The target is a phage integrase central domain-containing protein from unclassified Gilliamella.

Target sequence: MFFLSKLFKSTKPQTVNQWLDEYIKILDGRNLKPKTIEIKTYLIKVIRQQIGDNPLPQITPPDISKIIKIYTDQDKAPSAKCMYHLLKDVFREAYAHGWNDRNPAEP

Starting nanobody, numbered straight along the chain rather than by an antibody scheme: QVQLVESGGGLVQVGGSLRLSCVVSGSISRFDIMGWYRQAPGKRREMVADITFGGLTNYAGSVKGRFTISRDNAKKTSYLQMNNVKPEDTGVYYCRLSGSGSYWGQGTQVTVSS

Every structure here is a computed model, and every verdict on binding comes from scoring those models, not from a measurement.

Q: Is binding to the target enhanced by the S100R variant?

A: No, it is predicted to be diminished. Position 100 sits in CDR3, where the starting serine packs against the target's I24. The arginine packs against I24 too, so the modelled contacts look much alike and don't explain the loss. A longer, charged side chain isn't automatically a better one. The reference keeps S100.

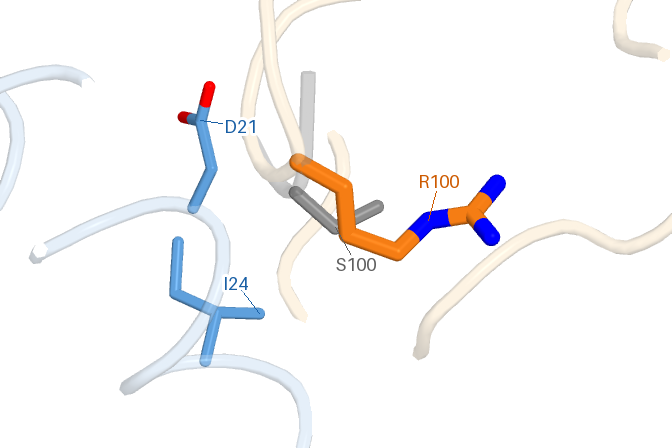
S100R in CDR3, with the old side chain in gray, the new one in orange and the target's D21 and I24 in blue. In every panel, a dashed line is a polar contact in that particular model; the discussion ignores those that don't recur across predictions.

Q: Is binding to the target preserved in the G101R variant?

A: No, it's reduced, and the predicted drop is large. G101 is the next residue along CDR3 and only grazes the target's D21. On charge alone, arginine near an aspartate sounds promising, yet the model finds no reliable placement for the variant. One likely reason is size: a bulky side chain may not fit where glycine had none. The reference stays put.

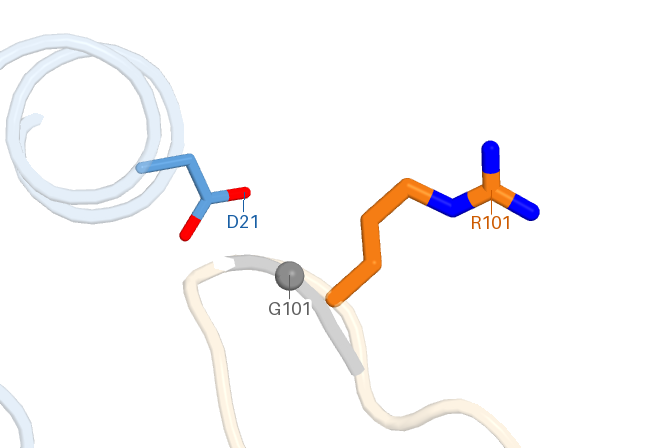
G101R laid onto the earlier design's pose, with the target's D21.

Q: Quick sanity check on F53R: gain, loss, or wash?

A: Gain, by prediction. F53 is in CDR2, at the edge of the interface, lightly touching the target's E38. R53 touches E38 just as lightly, while the binder's F31 loses its packing on the target's L32. The contacts alone don't account for the improvement, though a positive charge in the neighborhood of an acidic residue may help. R53 joins the reference.

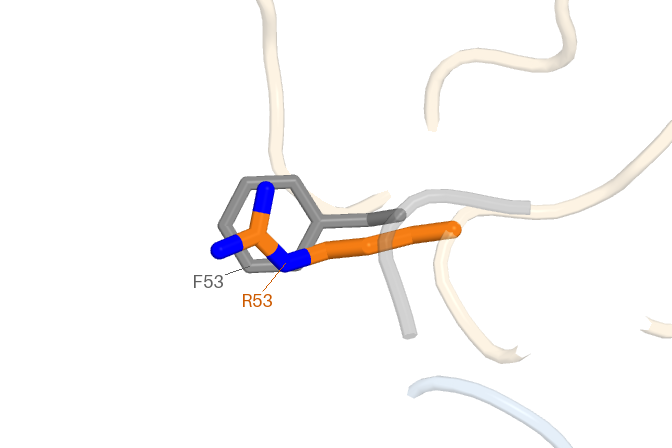
F53R in CDR2; no target residue lies close enough to be drawn.

Q: Would you keep the S29R/L56Q/S100I/G101A variant or drop it?

A: Drop it; binding is predicted to suffer badly. In the reference, S29 in CDR1 hydrogen-bonds to the target's D28, L56 in CDR2 lightly touches E38 and Y42, S100 packs on I24 and K25, and G101 sits near D21. With all four swaps in place, the model no longer settles on a trustworthy binding pose, so there are no new contacts to read. Nor can the blame be divided among four changes made at once. The reference is unchanged.

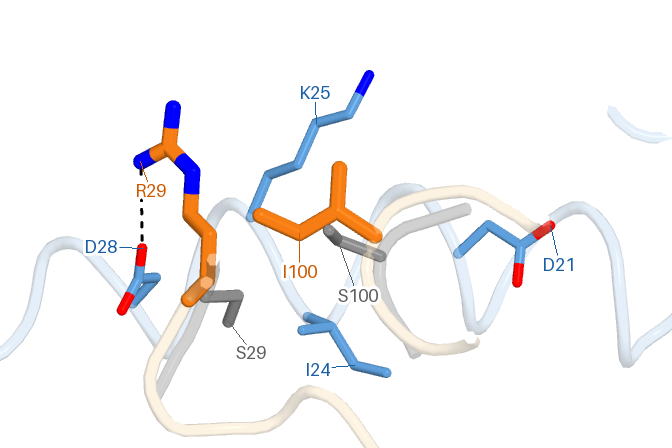
S29R and S100I from the four-swap variant, with the target's D21, I24, K25 and D28.

Q: Is binding to the target enhanced by the D50S/L56F variant?

A: No, the prediction is diminished binding. Both positions are in CDR2. D50 forms a salt bridge with the target's K45, and S50 makes no lasting contact at all. F56 still brushes E38 but loses touch with Y42, and R30 in CDR1 stops packing on D28. Losing the negative charge opposite K45 is a plausible cause, but the two swaps came together, so this step can't prove it. The reference keeps D50 and L56.

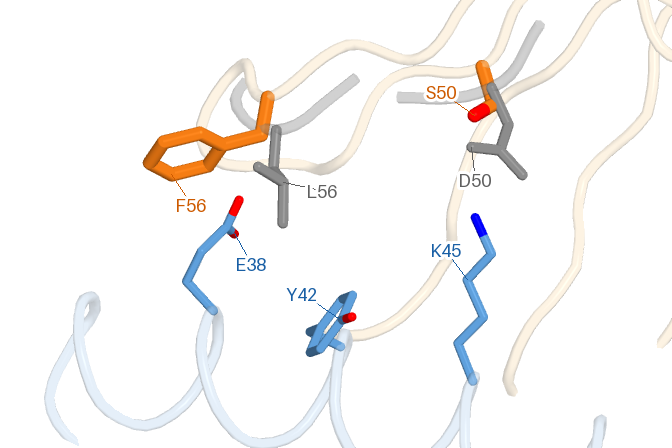
D50S and L56F in CDR2, with the target's E38, Y42 and K45.

Q: Is binding to the target preserved in the L56R variant?

A: Yes, essentially preserved, according to the model. L56 lightly touches the target's E38 and Y42; R56 packs on Y42 instead. Aromatic Y42 can probably accept either a greasy side chain or the long arm of an arginine, which would fit the flat result. With nothing gained, the reference keeps L56.

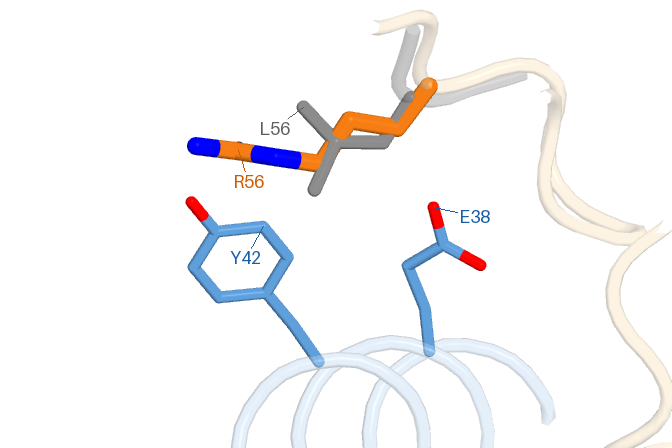
L56R in CDR2, with the target's E38 and Y42.

Q: Quick sanity check on F31L/S98Q: gain, loss, or wash?

A: Gain, as predicted. F31 is in CDR1, packed among the target's I24, L27, D28, I37 and T41. L31 keeps most of that company, giving up T41 and picking up K40. In CDR3, S98 has no steady partner, while Q98 lightly touches R48. Leucine is smaller than phenylalanine but still greasy, so it can plausibly serve the same patch. Which swap brings the gain can't be told from the pair. Both enter the reference.

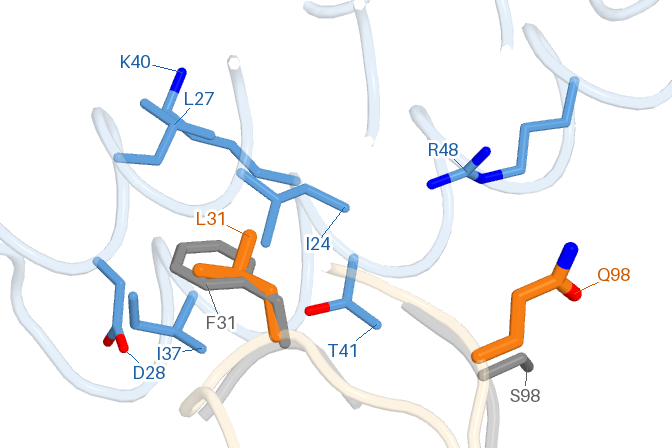
F31L and S98Q, with the target's I24, L27, D28, I37, K40, T41 and R48.

Q: Would you keep the S100R variant or drop it, now that the reference carries R53, L31 and Q98?

A: Drop it; binding is again predicted to suffer. S100 now packs on the target's K25, and R100 packs on both I24 and K25. That looks like extra contact, but the binder's L31 loses its packing on K40. Whether that trade is enough to explain the weaker prediction isn't clear from the contacts. The reference keeps S100.

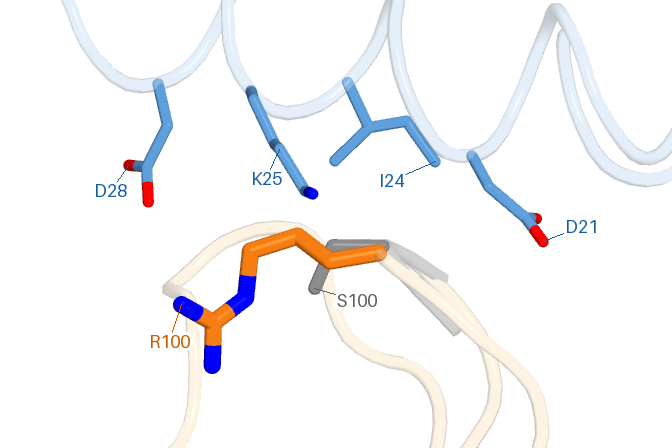
S100R on the updated reference, with the target's D21, I24, K25 and D28.

Q: Is binding to the target enhanced by the G54S/L56V/Q98G/S100W variant?

A: No, it is predicted to be greatly diminished. In the reference, G54 in CDR2 hydrogen-bonds through its backbone to the target's E38, and L56 packs on Y42. In CDR3, Q98 grazes R48 and S100 packs on K25. The variant has no dependable modelled pose, so the fate of those contacts is unknown. Tryptophan is far bulkier than serine and could be hard to fit, but with four swaps together that is only a possibility. The reference holds.

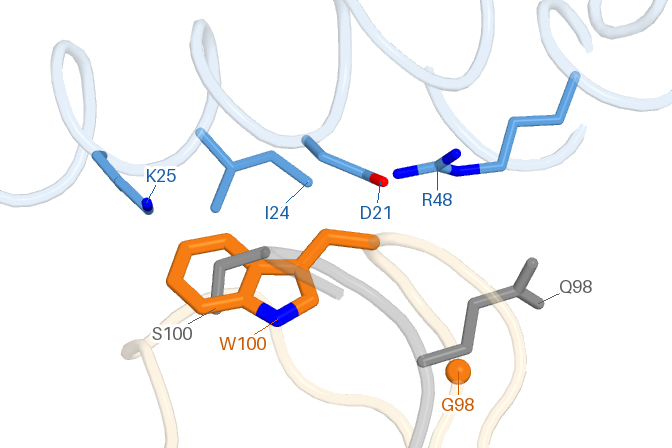
Q98G and S100W in CDR3, with the target's D21, I24, K25 and R48.

Q: Is binding to the target preserved in the G55A/L56Y/Q98P/G99R variant?

A: No, it's reduced, with a large predicted drop. G55 lightly touches the target's E38, L56 packs on Y42, Q98 grazes R48, and G99 makes a backbone hydrogen bond to R48. Once more the model can't place the variant with confidence. Arginine at 99 would bring positive charge toward the positive R48, which may hurt, though the other three swaps could matter as much. The reference is untouched.

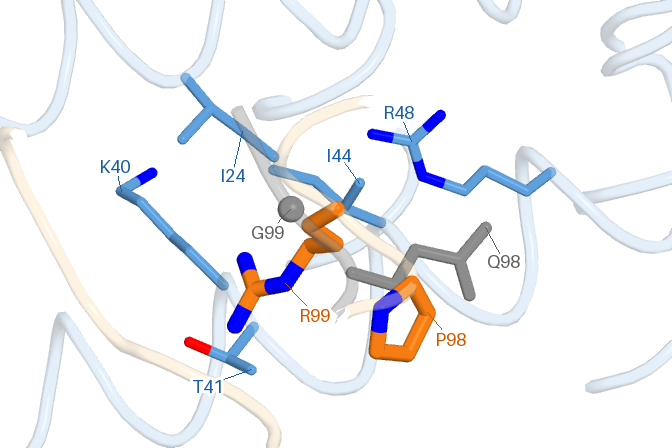
Q98P and G99R laid onto the earlier design's pose, with the target's I24, K40, T41, I44 and R48.

Q: Quick sanity check on D32S/L56R/N58D/S100R: gain, loss, or wash?

A: Gain, the model predicts. In CDR2, N58 only brushes the target's K45, while D58 forms a salt bridge with it. In CDR3, R100 still packs on K25, adds I24 and forms a salt bridge with D28. R56 packs on Y42 as L56 did, and S32 in CDR1 lightly touches T41, where D32 had no steady contact. Not everything improves: the binder's L31 loses its packing on D28 and I37. The new pairings of opposite charge are the likeliest help, but the four swaps aren't separated. All of them join the reference.

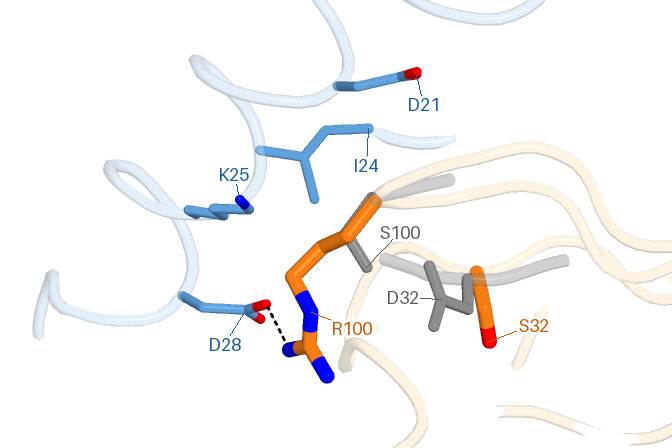
D32S and S100R from the four-swap variant, with the target's D21, I24, K25 and D28.

Q: Would you keep the G99D/R100K variant or drop it?

A: Keep it; binding is predicted to improve. The contacts are a mixed bag. G99 gives up its backbone hydrogen bond to the target's R48, and D99 lightly touches D21, I24 and R48. K100 still packs on K25 but loses the arginine's salt bridge with D28 and its packing on I24. In CDR1, L31 packs on D28 again. An acidic side chain near the positive R48 may be part of the answer, though the pair of swaps can't be split. Both go into the reference.

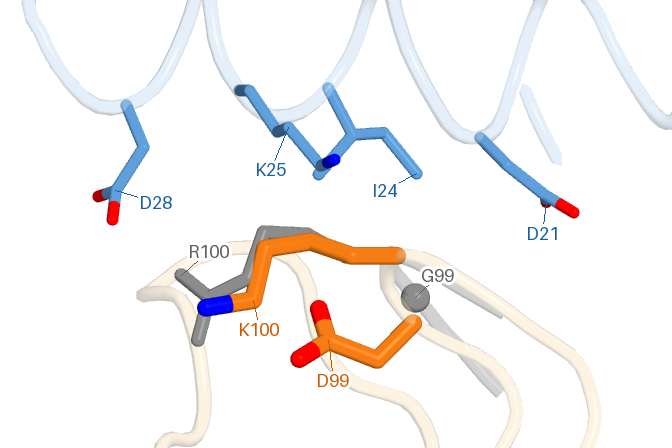
G99D and R100K in CDR3, with the target's D21, I24, K25 and D28.

Q: Is binding to the target enhanced by the L31I/D58G variant?

A: No, it is predicted to be far weaker. D58 loses its salt bridge with the target's K45, because glycine has no side chain to offer. I31 still packs on I24, L27 and D28, but trades I37 and K40 for T41. The missing charge at 58 is a reasonable suspect, and the changed greasy contact at 31 may add to it. The reference keeps L31 and D58.

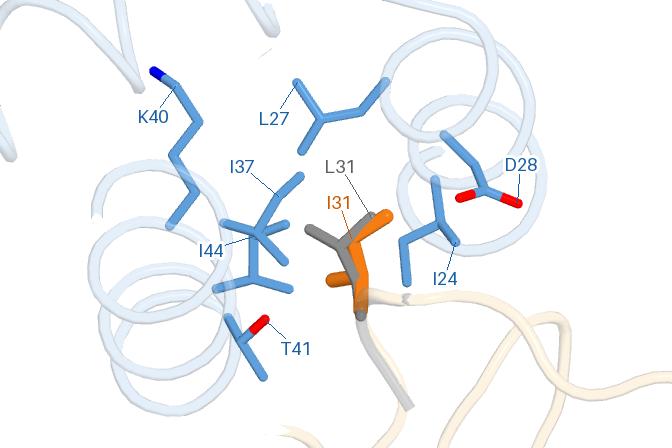
L31I in CDR1, with the target's I24, L27, D28, I37, K40, T41 and I44.

Q: Is binding to the target preserved in the R30T variant?

A: No, it's reduced in the prediction. R30 in CDR1 is a busy residue: its side chain forms a salt bridge with the target's D28 and hydrogen-bonds to the backbone of D28, R30 and L32. T30 keeps the binder's own backbone hydrogen bond to D28, makes a side-chain one there too, and still packs on I37. It can't replace the salt bridge, since threonine carries no charge, and that probably costs binding. This swap was made alone, so the loss belongs to it. R30 stays in the reference.

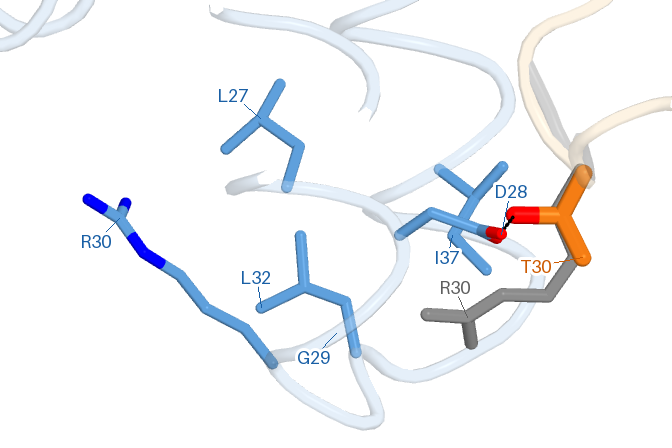
R30T in CDR1, with the target's L27, D28, G29, R30, L32 and I37.

Q: Quick sanity check on R30T/I33N: gain, loss, or wash?

A: Loss, and a large one by prediction. R30 brings the D28 contacts just described, and I33, also in CDR1, packs on the target's T41 and K45. This time the model has no settled pose. R30T by itself gave a smaller predicted loss, so adding I33N seems to make matters worse, perhaps because polar asparagine is a poor stand-in for a greasy isoleucine. The reference keeps both originals.

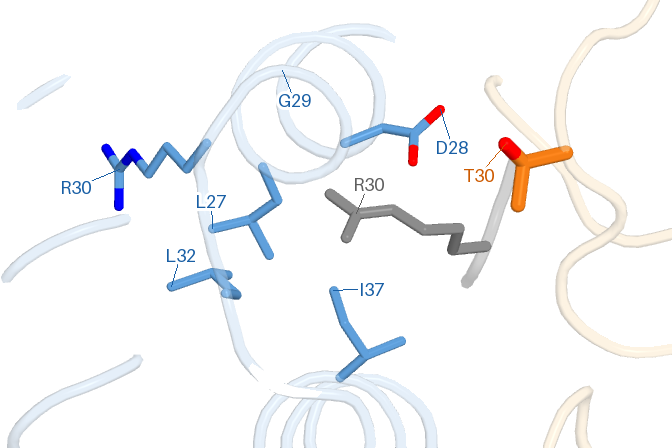
R30T from the double variant, laid onto the earlier design's pose, with the target's L27, D28, G29, R30, L32 and I37.

Q: Would you keep the K100G variant or drop it?

A: Drop it; binding is expected to suffer. K100 in CDR3 packs on the target's K25. G100 has only light contact with D21, I24 and K25, while the binder's Q98 picks up a hydrogen bond to D21. That new bond doesn't make up the difference, and the likely reason is that glycine leaves no side chain to pack. The reference keeps K100.

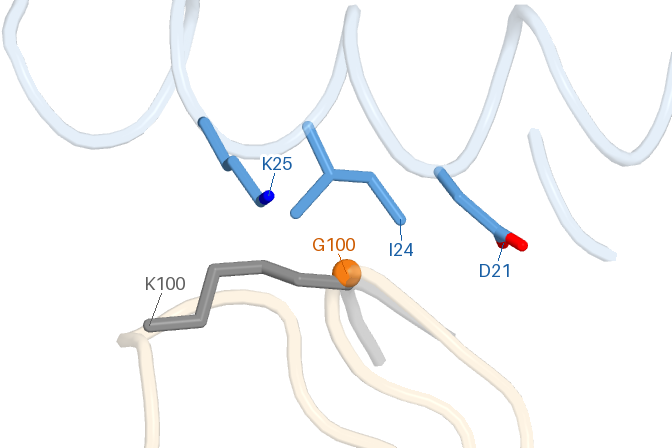
K100G in CDR3, with the target's D21, I24 and K25.

Q: Is binding to the target enhanced by the R56G variant?

A: No, it is predicted to be essentially unaltered. R56 in CDR2 packs on the target's Y42. G56 gives that up, but its backbone hydrogen-bonds to E38. One contact may simply offset the other. The reference keeps R56.

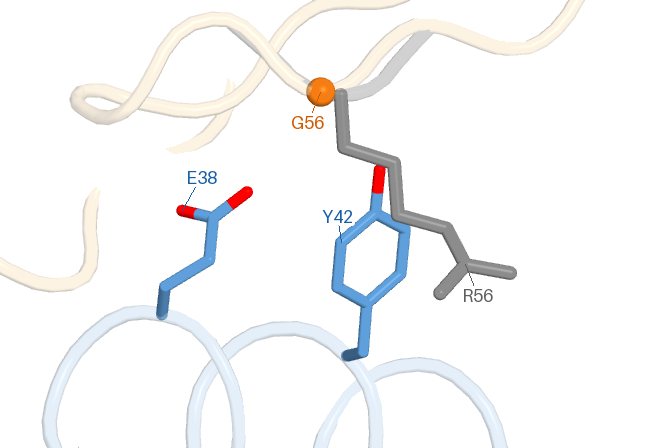
R56G in CDR2, with the target's E38 and Y42.

Q: Is binding to the target preserved in the S32T/D99A variant?

A: No, it's sharply reduced, the model predicts. T32 in CDR1 touches the target's I24 rather than T41, and A99 in CDR3 keeps only a light contact with R48. Around them, R30 loses its hydrogen bond to the backbone of L32, Q98 stops packing on R48, and K100 stops packing on K25. S29 gains contacts with I24, but not enough to compensate. Removing the negative charge near R48 may contribute, though S32T could share the blame. The reference keeps S32 and D99.

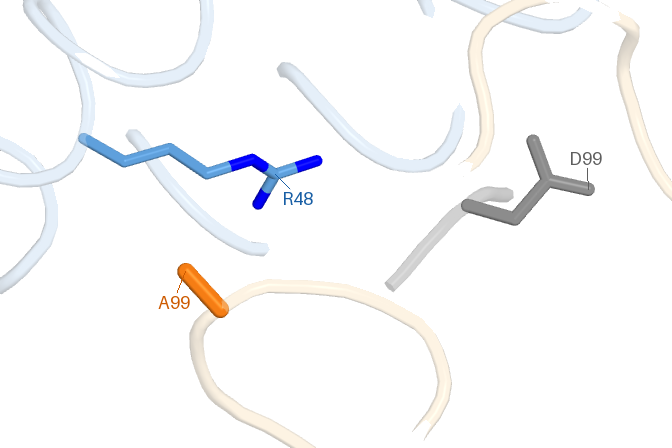
D99A in CDR3, the old binder laid onto the new pose, with the target's R48.

Q: Quick sanity check on G54I/G101K: gain, loss, or wash?

A: Loss, and a heavy one in the prediction. G54 in CDR2 makes a backbone hydrogen bond to the target's E38. I54 packs on E38 instead, a poor match on paper between a greasy side chain and a charged one. K101 in CDR3 touches D21 as lightly as G101 did. The swaps aren't separated, so either could be the costlier. The reference keeps both glycines.

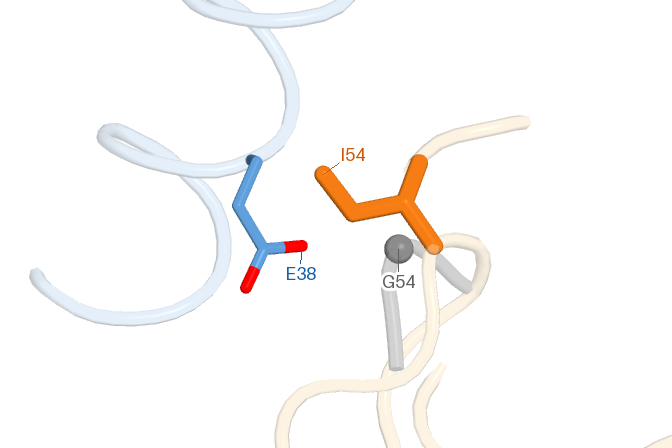
G54I in CDR2, with the target's E38.

Q: Which design comes out on top?

A: The reference set by G99D/R100K, which is predicted to bind far better than the starting nanobody. Relative to the start it carries F31L, D32S, F53R, L56R, N58D, S98Q, G99D and S100K.

Final sequence: QVQLVESGGGLVQVGGSLRLSCVVSGSISRLSIMGWYRQAPGKRREMVADITRGGRTDYAGSVKGRFTISRDNAKKTSYLQMNNVKPEDTGVYYCRLQDKGSYWGQGTQVTVSS

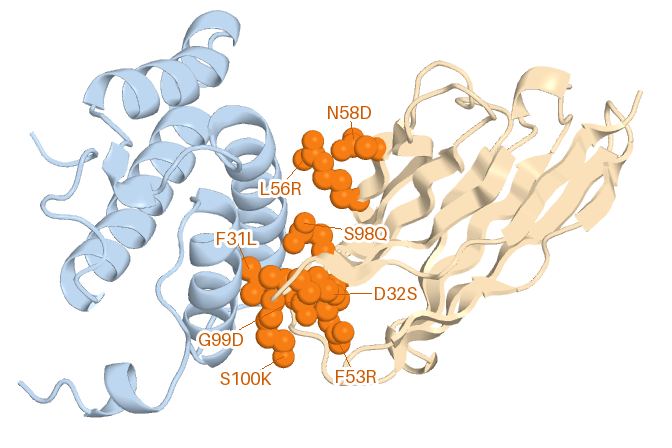
The whole final complex, target in pale blue and binder in pale orange, with the side chains that differ from the start as orange spheres.

Q: So what does this target want from a binder?

A: The predictions favor matching charge with opposite charge around a greasy center. In CDR1, position 30 wants a long, positive side chain for the target's D28; threonine alone does worse. Position 31 wants a greasy one against I24, L27 and I37, with leucine the best supported. Isoleucine at 33 looks worth keeping.

In CDR2, acids at 50 and 58 suit the target's K45, though each was only tested alongside other swaps. Glycine at 54 offers its backbone to E38, and both variants that replaced it fared much worse, again in company. Arginine at 53 helps on its own. Position 56 is forgiving: leucine, arginine and glycine score about alike where tested singly.

CDR3 depends more on context. At 100, arginine alone hurts twice, yet it belongs to a winning combination, and lysine then beats glycine. Aspartate at 99 looks useful near R48, but was never isolated. At 101, avoid bulk: arginine alone is predicted to be very costly.